Minibinder variants against a DUF2505 domain-containing protein

The binder covered a largely hydrophobic surface of a DUF2505 domain-containing protein from Actinomycetes, where strand residues lay among helices and loops bearing both nonpolar and charged side chains. The binder was a helical miniprotein of 74 residues. All structures and effects described here came from computation, and none was measured in an experiment.

Target sequence: MSRSFEIVSESAASVDAIHAAFGREDYWLDRLAGDAASTLDSFTVDAAGVIEVHITQHLGRQVLPSLVANFVPRDLKLLYRETWRLAGDGRVRGESNVTASGGLGASRADNTLSPSGTASQLRATGNVVVKIPLVGGKLEKSIGESLAKSIPATLRYTTTWIAEHS

Starting binder sequence: SEEEFLEAHFFAHIAFMFLEGIVESAVFQSRAAGNAAGLRLAQEALRELKAFRREEVREGARRLAERRARMRRR

A model of the two together, with the target as the first chain:
């Protein structure tokens, strides 16, 4: 049905430094540079300073081995939307949404960056739903375990990126 | 590292987990139906997909390393 997660990770970078990185288009392009199937569809910062990012990952038949392509829906893609905004109390809040085409799955997370001395802490809470016959529950569990590694790894990447671009 | 690329590249990793799940579902369905030919094809497809994923992780890590090297030269 769904699988909840809560992940806490820390960075030596300050909340302000991380927020500033998220407000740069080159940060997002660099995050995607290793993935040829991903595109940055939209990057905006509105008048209130709200950052919004749209990314598509396209894993259709054209990129897959032919034997694998026989089993895959015609145009599998993941649509990723991420927002970040100042909360007014020294914290930065984000929301992440991912949907798989054909209603095969979705994930949502609420993110909070909080000061921890001169450093920061990220708390991500959300859930995963997978609607693939016979494997949905197993896959929800595996994705949750993967997020527990991926979210801290992304924060470490961001910390390094900030150091290299300061 | 390849591990950092894999884990930091969240949706690319999840996309492959979805693909593996789809092919795994076909394995289970073919087995339940007694479809021996379909089962063999689904199992081979799963092996090929896992190999393809491994190569994509390797190539992605290489791309990131090259991009970082170019930026240090500027």
């Amino acid at each position: 049905m769904s699988r909840s997660f809560e992940i806490v990770s820390e960075s030596a970078a300050s909340v302000d430094a991380i927020h500033a990185a998220f407000g740069r288009e080159d940060y997002w392009l660099d995050r995607l540079a290793g993935d040829a199937a991903s595109t940055l569809d939209s990057f905006t910062v509105d008048a209130a300073g709200v950052i919004e990012v749209h990314i598509t990952q396209h894993l259709g038949r054209q990129v897959l081995p032919s034997l694998v392509a026989n089993f895959v829906p015609r145009d599998l893609k993941l649509l990723y939307r991420e927002t970040w905004r100042l909360a007014g109390d020294g914290r930065v809040r984000g929301e992440s949404n991912v949907t798989a085409s054909g209603g095969l799955g979705a994930s949502r997370a609420d993110n909070t960056l909080s000061p921890s001395g001169t450093a920061s802490q990220l708390r991500a809470t959300g859930n995963v739903v997978v609607k693939i016959p016979l494997v949905g529950g197993k896959l929800e569990k595996s994705i949750g375990e993967s997020l527990a590694k991926s979210i801290p790894a992304t924060l470490r990447y961001t910390t390094t990126w900030i150091a290299e671009h300061s | 590292s390849e591990e950092e690329f894999l884990e930091a590249h969240f949706f690319a990793h999840i996309a492959f987990m979805f693909l593996e799940g789809i092919v795994e579902s076909a394995v289970f369905q073919s087995r339940a139906a007694g479809n021996a030919a379909g089962l063999r094809l689904a199992q081979e497809a799963l092996r090929e997909l896992k190999a393809f994923r491994r190569e994509e992780v390797r190539e992605g890590a290489r791309r990131l390393a090259e991009r970082r090297a170019r930026m240090r030269r500027r």

The binder's second helix supplied the middle of the interface, with Phe11, Ile14, Phe18 and Leu19 against mostly nonpolar target side chains. Its third helix covered target Leu67, Val68 and Phe71 and continued toward target Asp30 and Glu164. Each variant was made from the current lead, initially the starting design.

1. Binder Leu64 was swapped to Glu and Arg68 to Leu. The leucine had grazed target Asp30, Ala33 and Gly34, and the arginine had formed a salt bridge with target Glu164. Predicted affinity was about unchanged, and the starting design remained the current lead. Glu64 only brushed target Tyr157, and Leu68 had no steady partner, suggesting that the salt bridge contributed little.

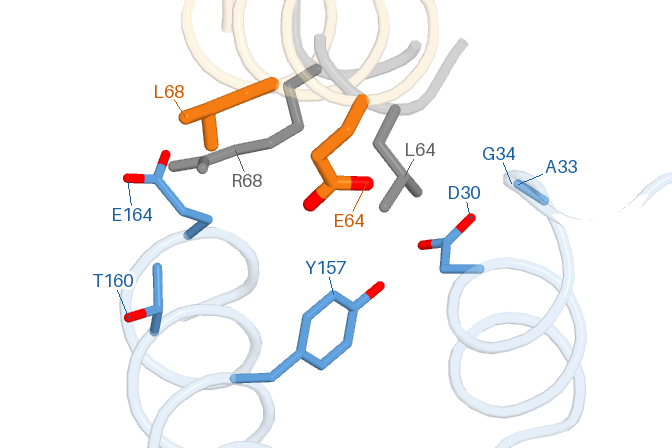
Binder Leu64 to Glu and Arg68 to Leu, with old side chains gray, new ones orange, and target residues including Asp30, Tyr157 and Glu164 blue. Only one of the repeated predictions is pictured each time, with dashes for its possible hydrogen bonds; the description keeps to bonds found in a majority of the models.

2. Binder Ile22, in light contact with target Phe71, Leu76, Leu104 and Ile132, was changed to Arg. The swap was computed to be neutral and was not kept. Arg22 lay against target Leu104 and Ile132, while binder Phe18 lost its contact with the latter, so one contact may simply have replaced another.

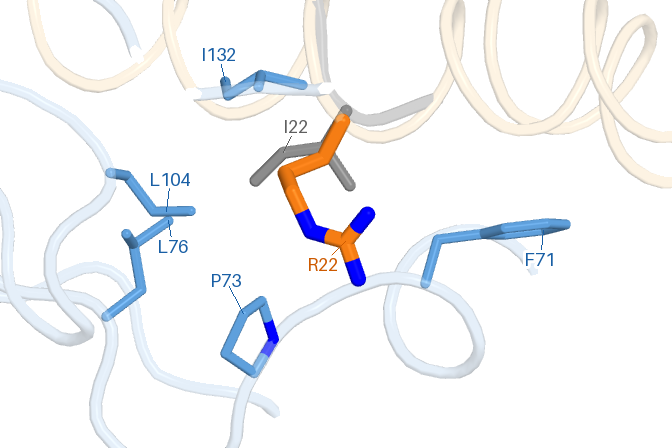
Binder Ile22 to Arg, near target Phe71, Leu104 and Ile132.

3. This variant took binder Gly60, which had just reached target Gly34, to Ser. Predicted affinity held level, and the glycine stayed. The serine made a hydrogen bond to the backbone of target Gly34, but nonpolar contacts with target Val130 and Leu139 disappeared elsewhere, possibly offsetting it.

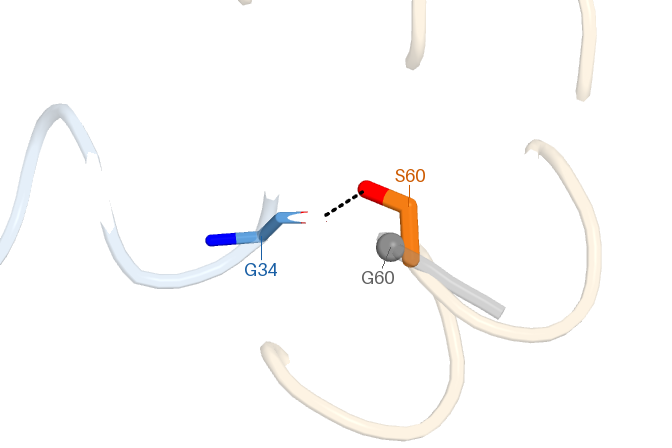
Binder Gly60 to Ser, beside target Gly34.

4. Binder Phe11 was swapped to Leu. Its ring had rested against target Leu32, Ile55, Gln57 and Tyr80. Predicted affinity rose, and the variant became the current lead. Leu11 kept the last three partners and exchanged target Leu32 for Val98. A smaller, branched hydrophobic side chain probably fitted these strand residues better than a flat ring.

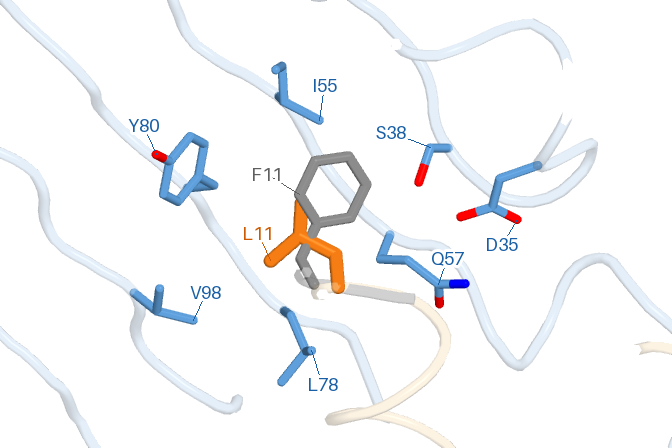
Binder Phe11 to Leu, among target Ile55, Gln57, Tyr80 and Val98.

5. Binder Phe5 went to Trp and Arg63 to Lys. Phe5 had lain on target Gly34, while Arg63 had skimmed target Gly34 and Ala36. The pair was computed to be neutral and was set aside. Trp5 made only slight contact with target Gly34, and Lys63 had no lasting partner, so the larger ring apparently found no extra surface to cover.

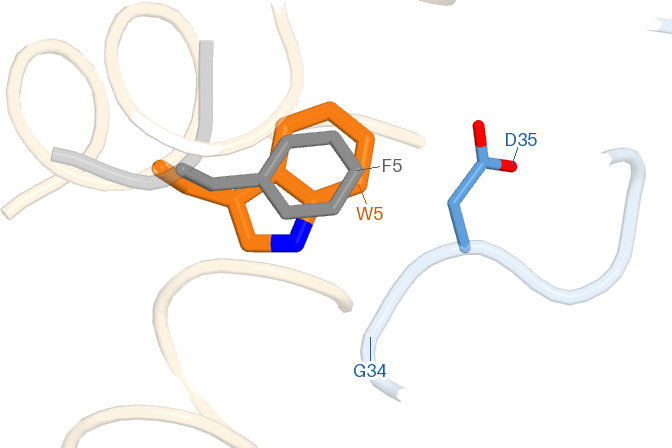
Binder Phe5 to Trp, near target Gly34 and Asp35.

6. Binder Gly21, which had marginal contact with target Ile132, Val135 and Leu139, was changed to Val. Predicted affinity hardly moved, and the current lead stood. Val21 settled against target Val135 and Leu139. The added packing may have been balanced by losses elsewhere, including the salt bridge from binder Glu24 to target Lys138.

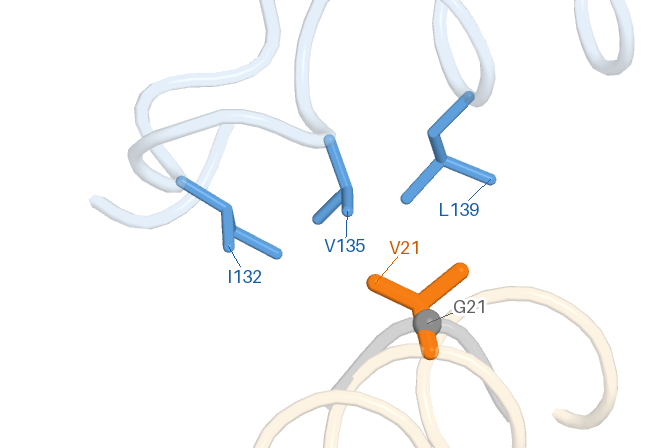
Binder Gly21 to Val, with target Ile132, Val135 and Leu139.

7. Binder Phe18 to Ile was paired with Arg67 to His. Phe18 had contacted target Ala100, Leu104, Gly105, Val130, Ile132 and Ile143, and Arg67 had touched target Ala33 and formed a salt bridge with Asp30. There was no clear change in predicted affinity, and the variant was not adopted. Ile18 met target Leu78, while His67 hydrogen-bonded to target Asp30 and stayed against Ala33. The ring's broad contacts seemed replaceable, although opposing effects could have cancelled.

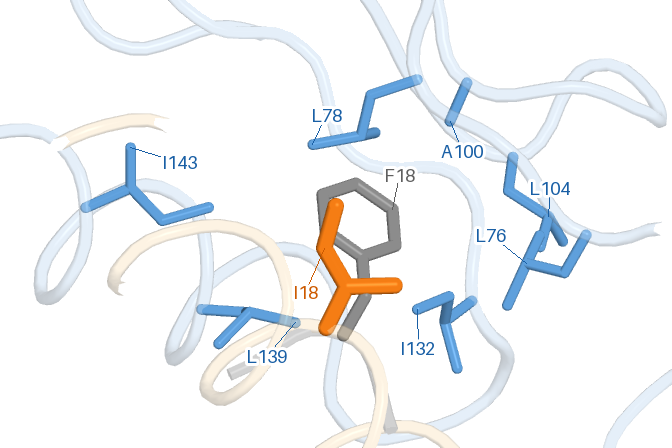
Binder Phe18 to Ile, among target Leu78, Leu104, Ile132 and Ile143.

8. Binder Glu7 was swapped to Leu and Glu48 to Lys. Glu7 had touched target Lys149 and made a backbone hydrogen bond to Ser150, and Glu48 had lain along target Pro65 and Leu67. The computed effect was neutral, so both glutamates stayed. Leu7 contacted target Lys149 and Ala153, and Lys48 still reached target Leu67. Neither negative charge appeared essential.

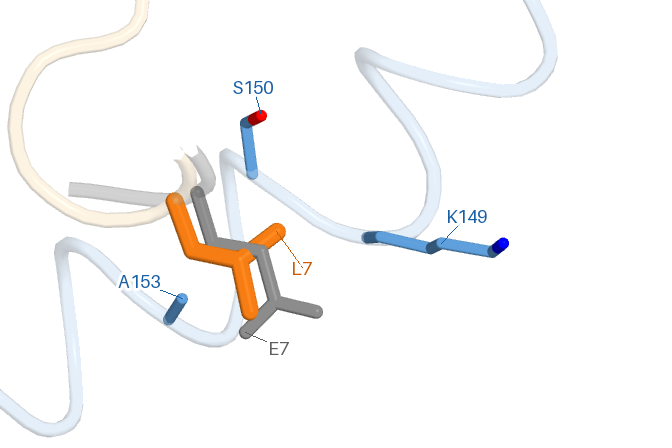
Binder Glu7 to Leu, beside target Lys149, Ser150 and Ala153.

9. Binder His9 went to Asp, and Leu11 went back to Phe. His9 had hydrogen-bonded to the backbone of target Arg31 and touched Leu32, Gly34 and Asp35, while Leu11 had contacted target Ile55, Gln57, Tyr80 and Val98. The variant was computed to be unfavorable and was dropped. Asp9 lost the histidine's contacts and put a negative charge near target Asp35, and Phe11 regained target Leu32 but not Val98. Charge repulsion and the reversal of variant 4 could both have contributed.

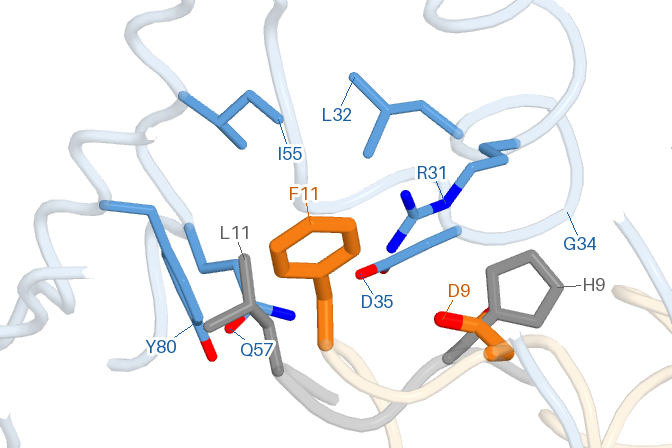
Binder Leu11 to Phe and His9 to Asp, with target Arg31, Asp35, Gln57 and Tyr80.

10. Binder His9 to Trp was combined with Gly60 to Ser. His9 had sat against the target stretch from Arg31 to Asp35, where Gly60 had grazed Gly34. Predicted affinity fell, leaving the current lead in place. Trp9 retained only target Leu32, and Ser60 again bonded to the backbone of target Gly34. Because the serine alone had been neutral in the starting design, the likelier cause was the loss of the histidine's fit and hydrogen bond.

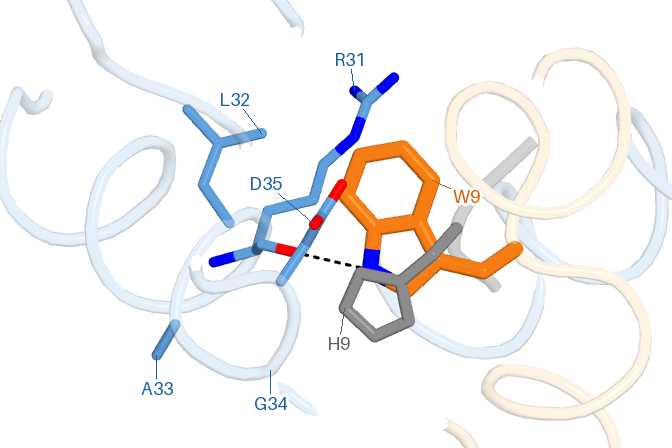
Binder His9 to Trp, near target Arg31, Leu32 and Asp35.

11. Binder Phe5 was changed to Asn and Ala45 to Ile. Phe5 had covered target Gly34, and Ala45 had sat against target Leu67, Val68 and Phe71. Predicted affinity fell sharply, and neither swap was kept. Asn5 only brushed target Ala153 and Arg156, Ile45 kept the alanine's partners, and contacts around binder Glu7 and His9 rearranged. Losing the ring may have unsettled the first helix, or the isoleucine may have crowded its site.

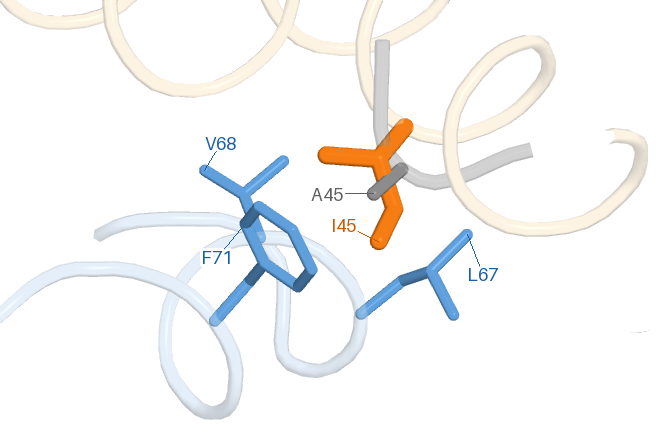
Binder Ala45 to Ile, with target Leu67, Val68 and Phe71.

12. Binder His13, hydrogen-bonded to target Ser146, was swapped to Tyr, and binder Ala26, against target Phe71, to Leu. The combination was computed to be unfavorable and was discarded. Tyr13 touched target Ser146 without the hydrogen bond. Leu26 still met target Phe71, but binder Ala42 no longer did. Either the missing bond or the added bulk could have been responsible.

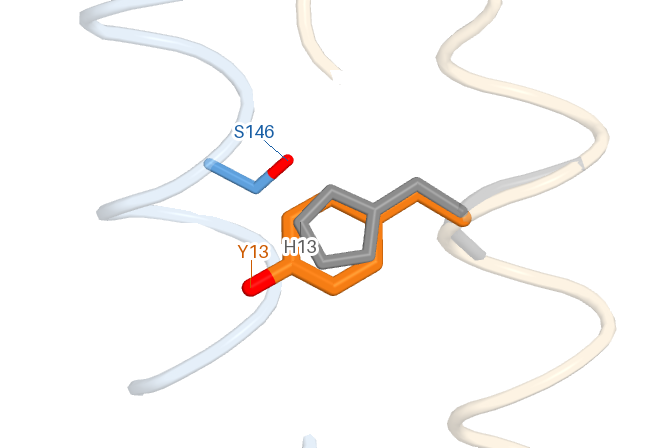
Binder His13 to Tyr, beside target Ser146.

13. Binder Phe18 to Ile was paired with Leu64 to Trp. Phe18 had occupied the patch around target Leu104, Val130 and Ile143, whereas binder Leu64 had no steady contact in the current lead. Predicted affinity rose, and both swaps were carried forward. Trp64 lay against target Gly34 and Tyr157, while Ile18 only skimmed target Leu76, Leu78, Ala100 and Ile132. The large indole plausibly covered surface that leucine could not reach, though neither swap was tested alone.

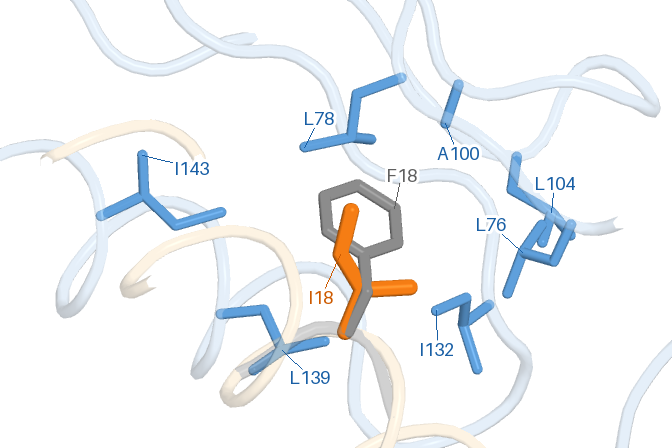
Binder Phe18 to Ile, among target Leu76, Leu78, Ala100 and Ile132.

14. Binder Arg67, which now rested on target Ala33, was changed to His by itself. Predicted affinity stayed about the same, as did the choice of current lead. His67 contacted target Asp30 and Ala33 and hydrogen-bonded to the Asp30 backbone. Binder Trp64 lost its contact with target Gly34, perhaps cancelling any gain.

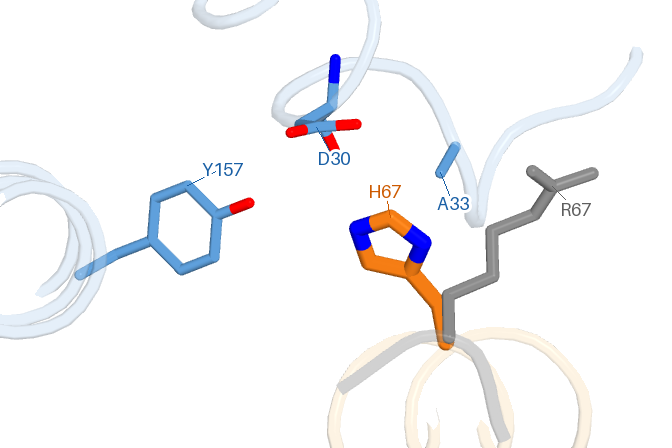
Binder Arg67 to His, near target Asp30, Ala33 and Tyr157.

15. Binder His13 went to Gln and Ile22 to Trp. His13 had bonded to target Ser146, and Ile22 had lightly touched target Phe71, Leu76, Leu104 and Ile132. Predicted affinity fell, and the pair was set aside. Gln13 hydrogen-bonded to target Ser146 and Ser150, and Trp22 reached target Val72, Pro73 and Leu104. These gains did not explain the result, although binder His9's loss of contact with target Gly34 and Asp35 may have mattered.

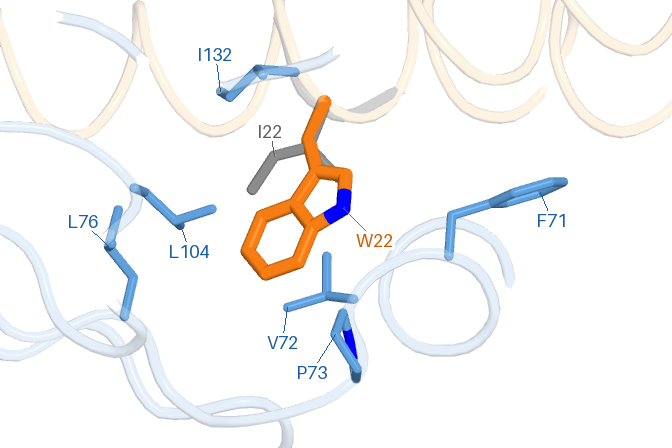
Binder Ile22 to Trp, with target Val72, Pro73 and Leu104.

16. Binder Phe10 to Pro was combined with Arg67 to His. In the current lead, Phe10 had touched target Tyr80 and Arg67 target Ala33. This variant was computed to be favorable and became the current lead. Pro10 sat against target Ser150, and His67 contacted target Asp30 and Ala33 while hydrogen-bonding to Tyr157. Since His67 alone had been neutral, the gain appeared to need the proline, by itself or together with the histidine. Proline often suits the first turn of a helix and may have steadied the start of the second.

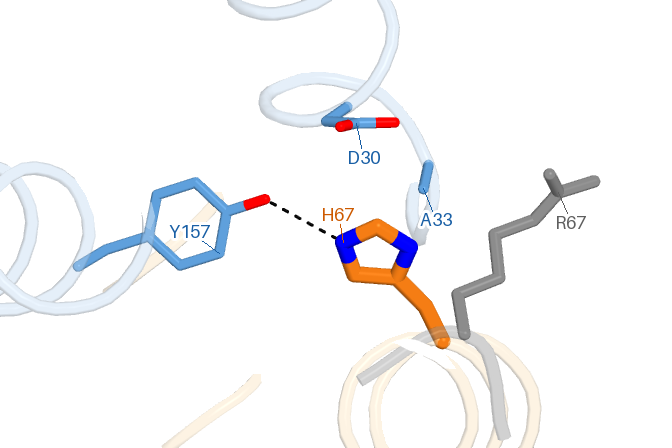
Binder Arg67 to His, with target Asp30, Ala33 and Tyr157.

17. Binder Phe5 was swapped to Gln and Ser25 to Met. Phe5 had lain on target Gly34, and Ser25 had hydrogen-bonded to the backbone of target Pro133. The pair was computed to be strongly unfavorable and was dropped. Gln5 had no steady partner, while Met25 touched target Ile132, Pro133 and Leu134 without the hydrogen bond. Binder His13 also lost its bond to target Ser146. As in variant 11, a polar residue had replaced Phe5, but the second swap again prevented a firm attribution.

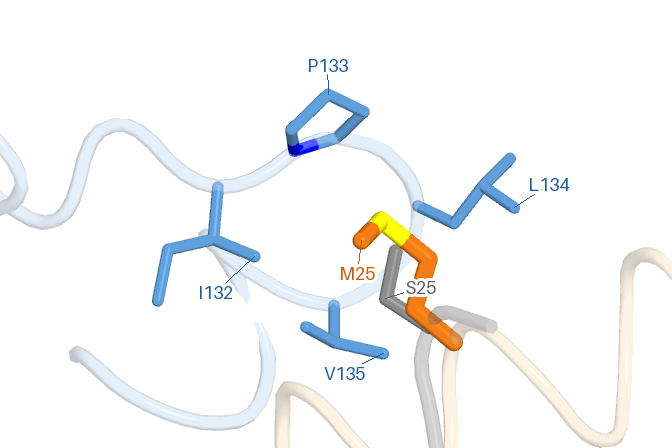
Binder Ser25 to Met, beside target Ile132, Pro133, Leu134 and Val135.

18. Binder Glu7 went to Asp and Phe28 to Tyr. Glu7 had contacted target Lys149 and Ser150, and Phe28 had covered target Leu134 and Val135. Predicted affinity was essentially unchanged, and the current lead stood. Asp7 lost target Lys149 but kept the backbone hydrogen bond to Ser150, and Tyr28 retained both partners. These conservative swaps probably preserved what mattered at each site.

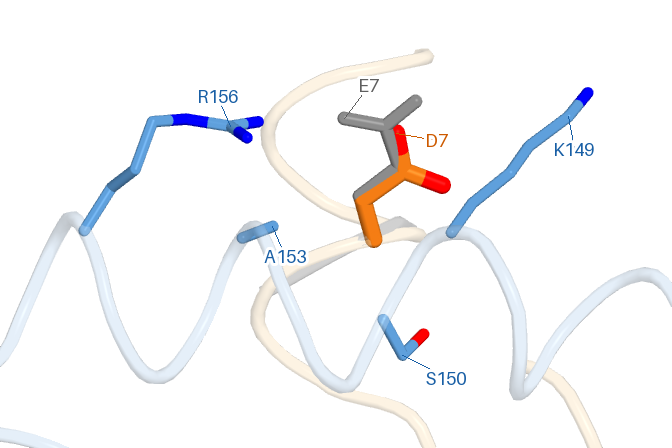
Binder Glu7 to Asp, near target Lys149, Ser150 and Arg156.

19. Binder Ala12, in slight contact with target Asp35 and Gln57, was changed to Phe. The swap was computed to be neutral and was not adopted. The ring leaned on target Asp35, a charged partner that likely offered little hydrophobic benefit.

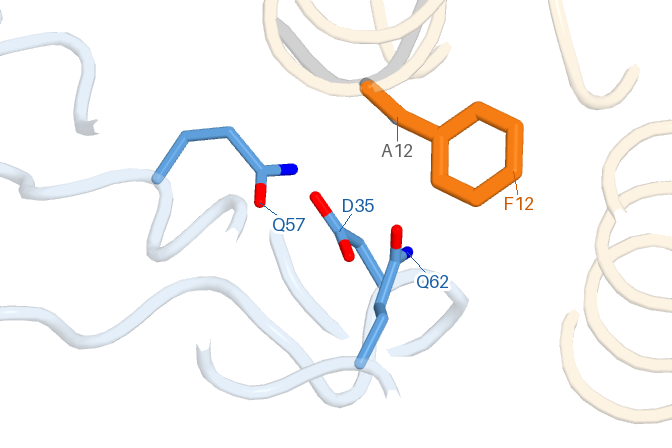
Binder Ala12 to Phe, with target Asp35, Gln57 and Gln62.

The best design overall was variant 16, with a predicted affinity far above that of the start and a confidently modelled interface. It carried Phe10 to Pro, Phe11 to Leu, Phe18 to Ile, Leu64 to Trp and Arg67 to His.

Final binder sequence: SEEEFLEAHPLAHIAFMILEGIVESAVFQSRAAGNAAGLRLAQEALRELKAFRREEVREGARRWAEHRARMRRR

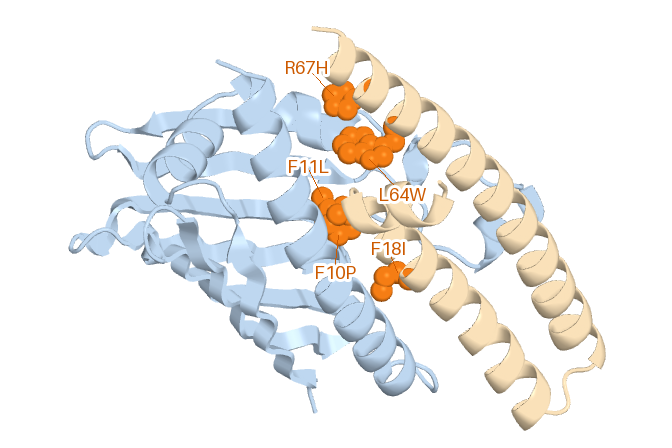
The final complex, with the target pale blue, the binder pale orange and side chains that differ from the start as orange spheres.

Against this target, the predictions favored a second helix with a hydrophobic, largely aliphatic face. Binder Leu11, against target Ile55, Gln57, Tyr80 and Val98, was the clearest preference because it was tested alone. Binder Ile14, Met17, Ile18 and Leu19 continued that face, with Pro10 at the start of the helix and an aromatic ring at position 28 over target Leu134 and Val135. On the third helix, binder Ala45, Leu49 and Phe52 covered the nonpolar patch around target Pro65 and Val68. Farther along, the predictions favored binder Trp64 and His67 near target Ala33 and Tyr157, each introduced alongside another swap.

The favored designs also kept binder His9 and Ser25, which hydrogen-bonded to the target backbone, and His13, which bonded to target Ser146. The predictions argued against Asp or Trp at binder position 9, a polar residue at 5, Tyr or Gln at 13, Trp at 22, and larger side chains at 25, 26 and 45, although all of these warnings came from paired swaps. Extra contact alone, as at binder positions 12, 21 and 60, did not raise predicted affinity. What the predictions favored was well-fitted nonpolar packing that left the hydrogen bonds of binder His9, His13 and Ser25 in place.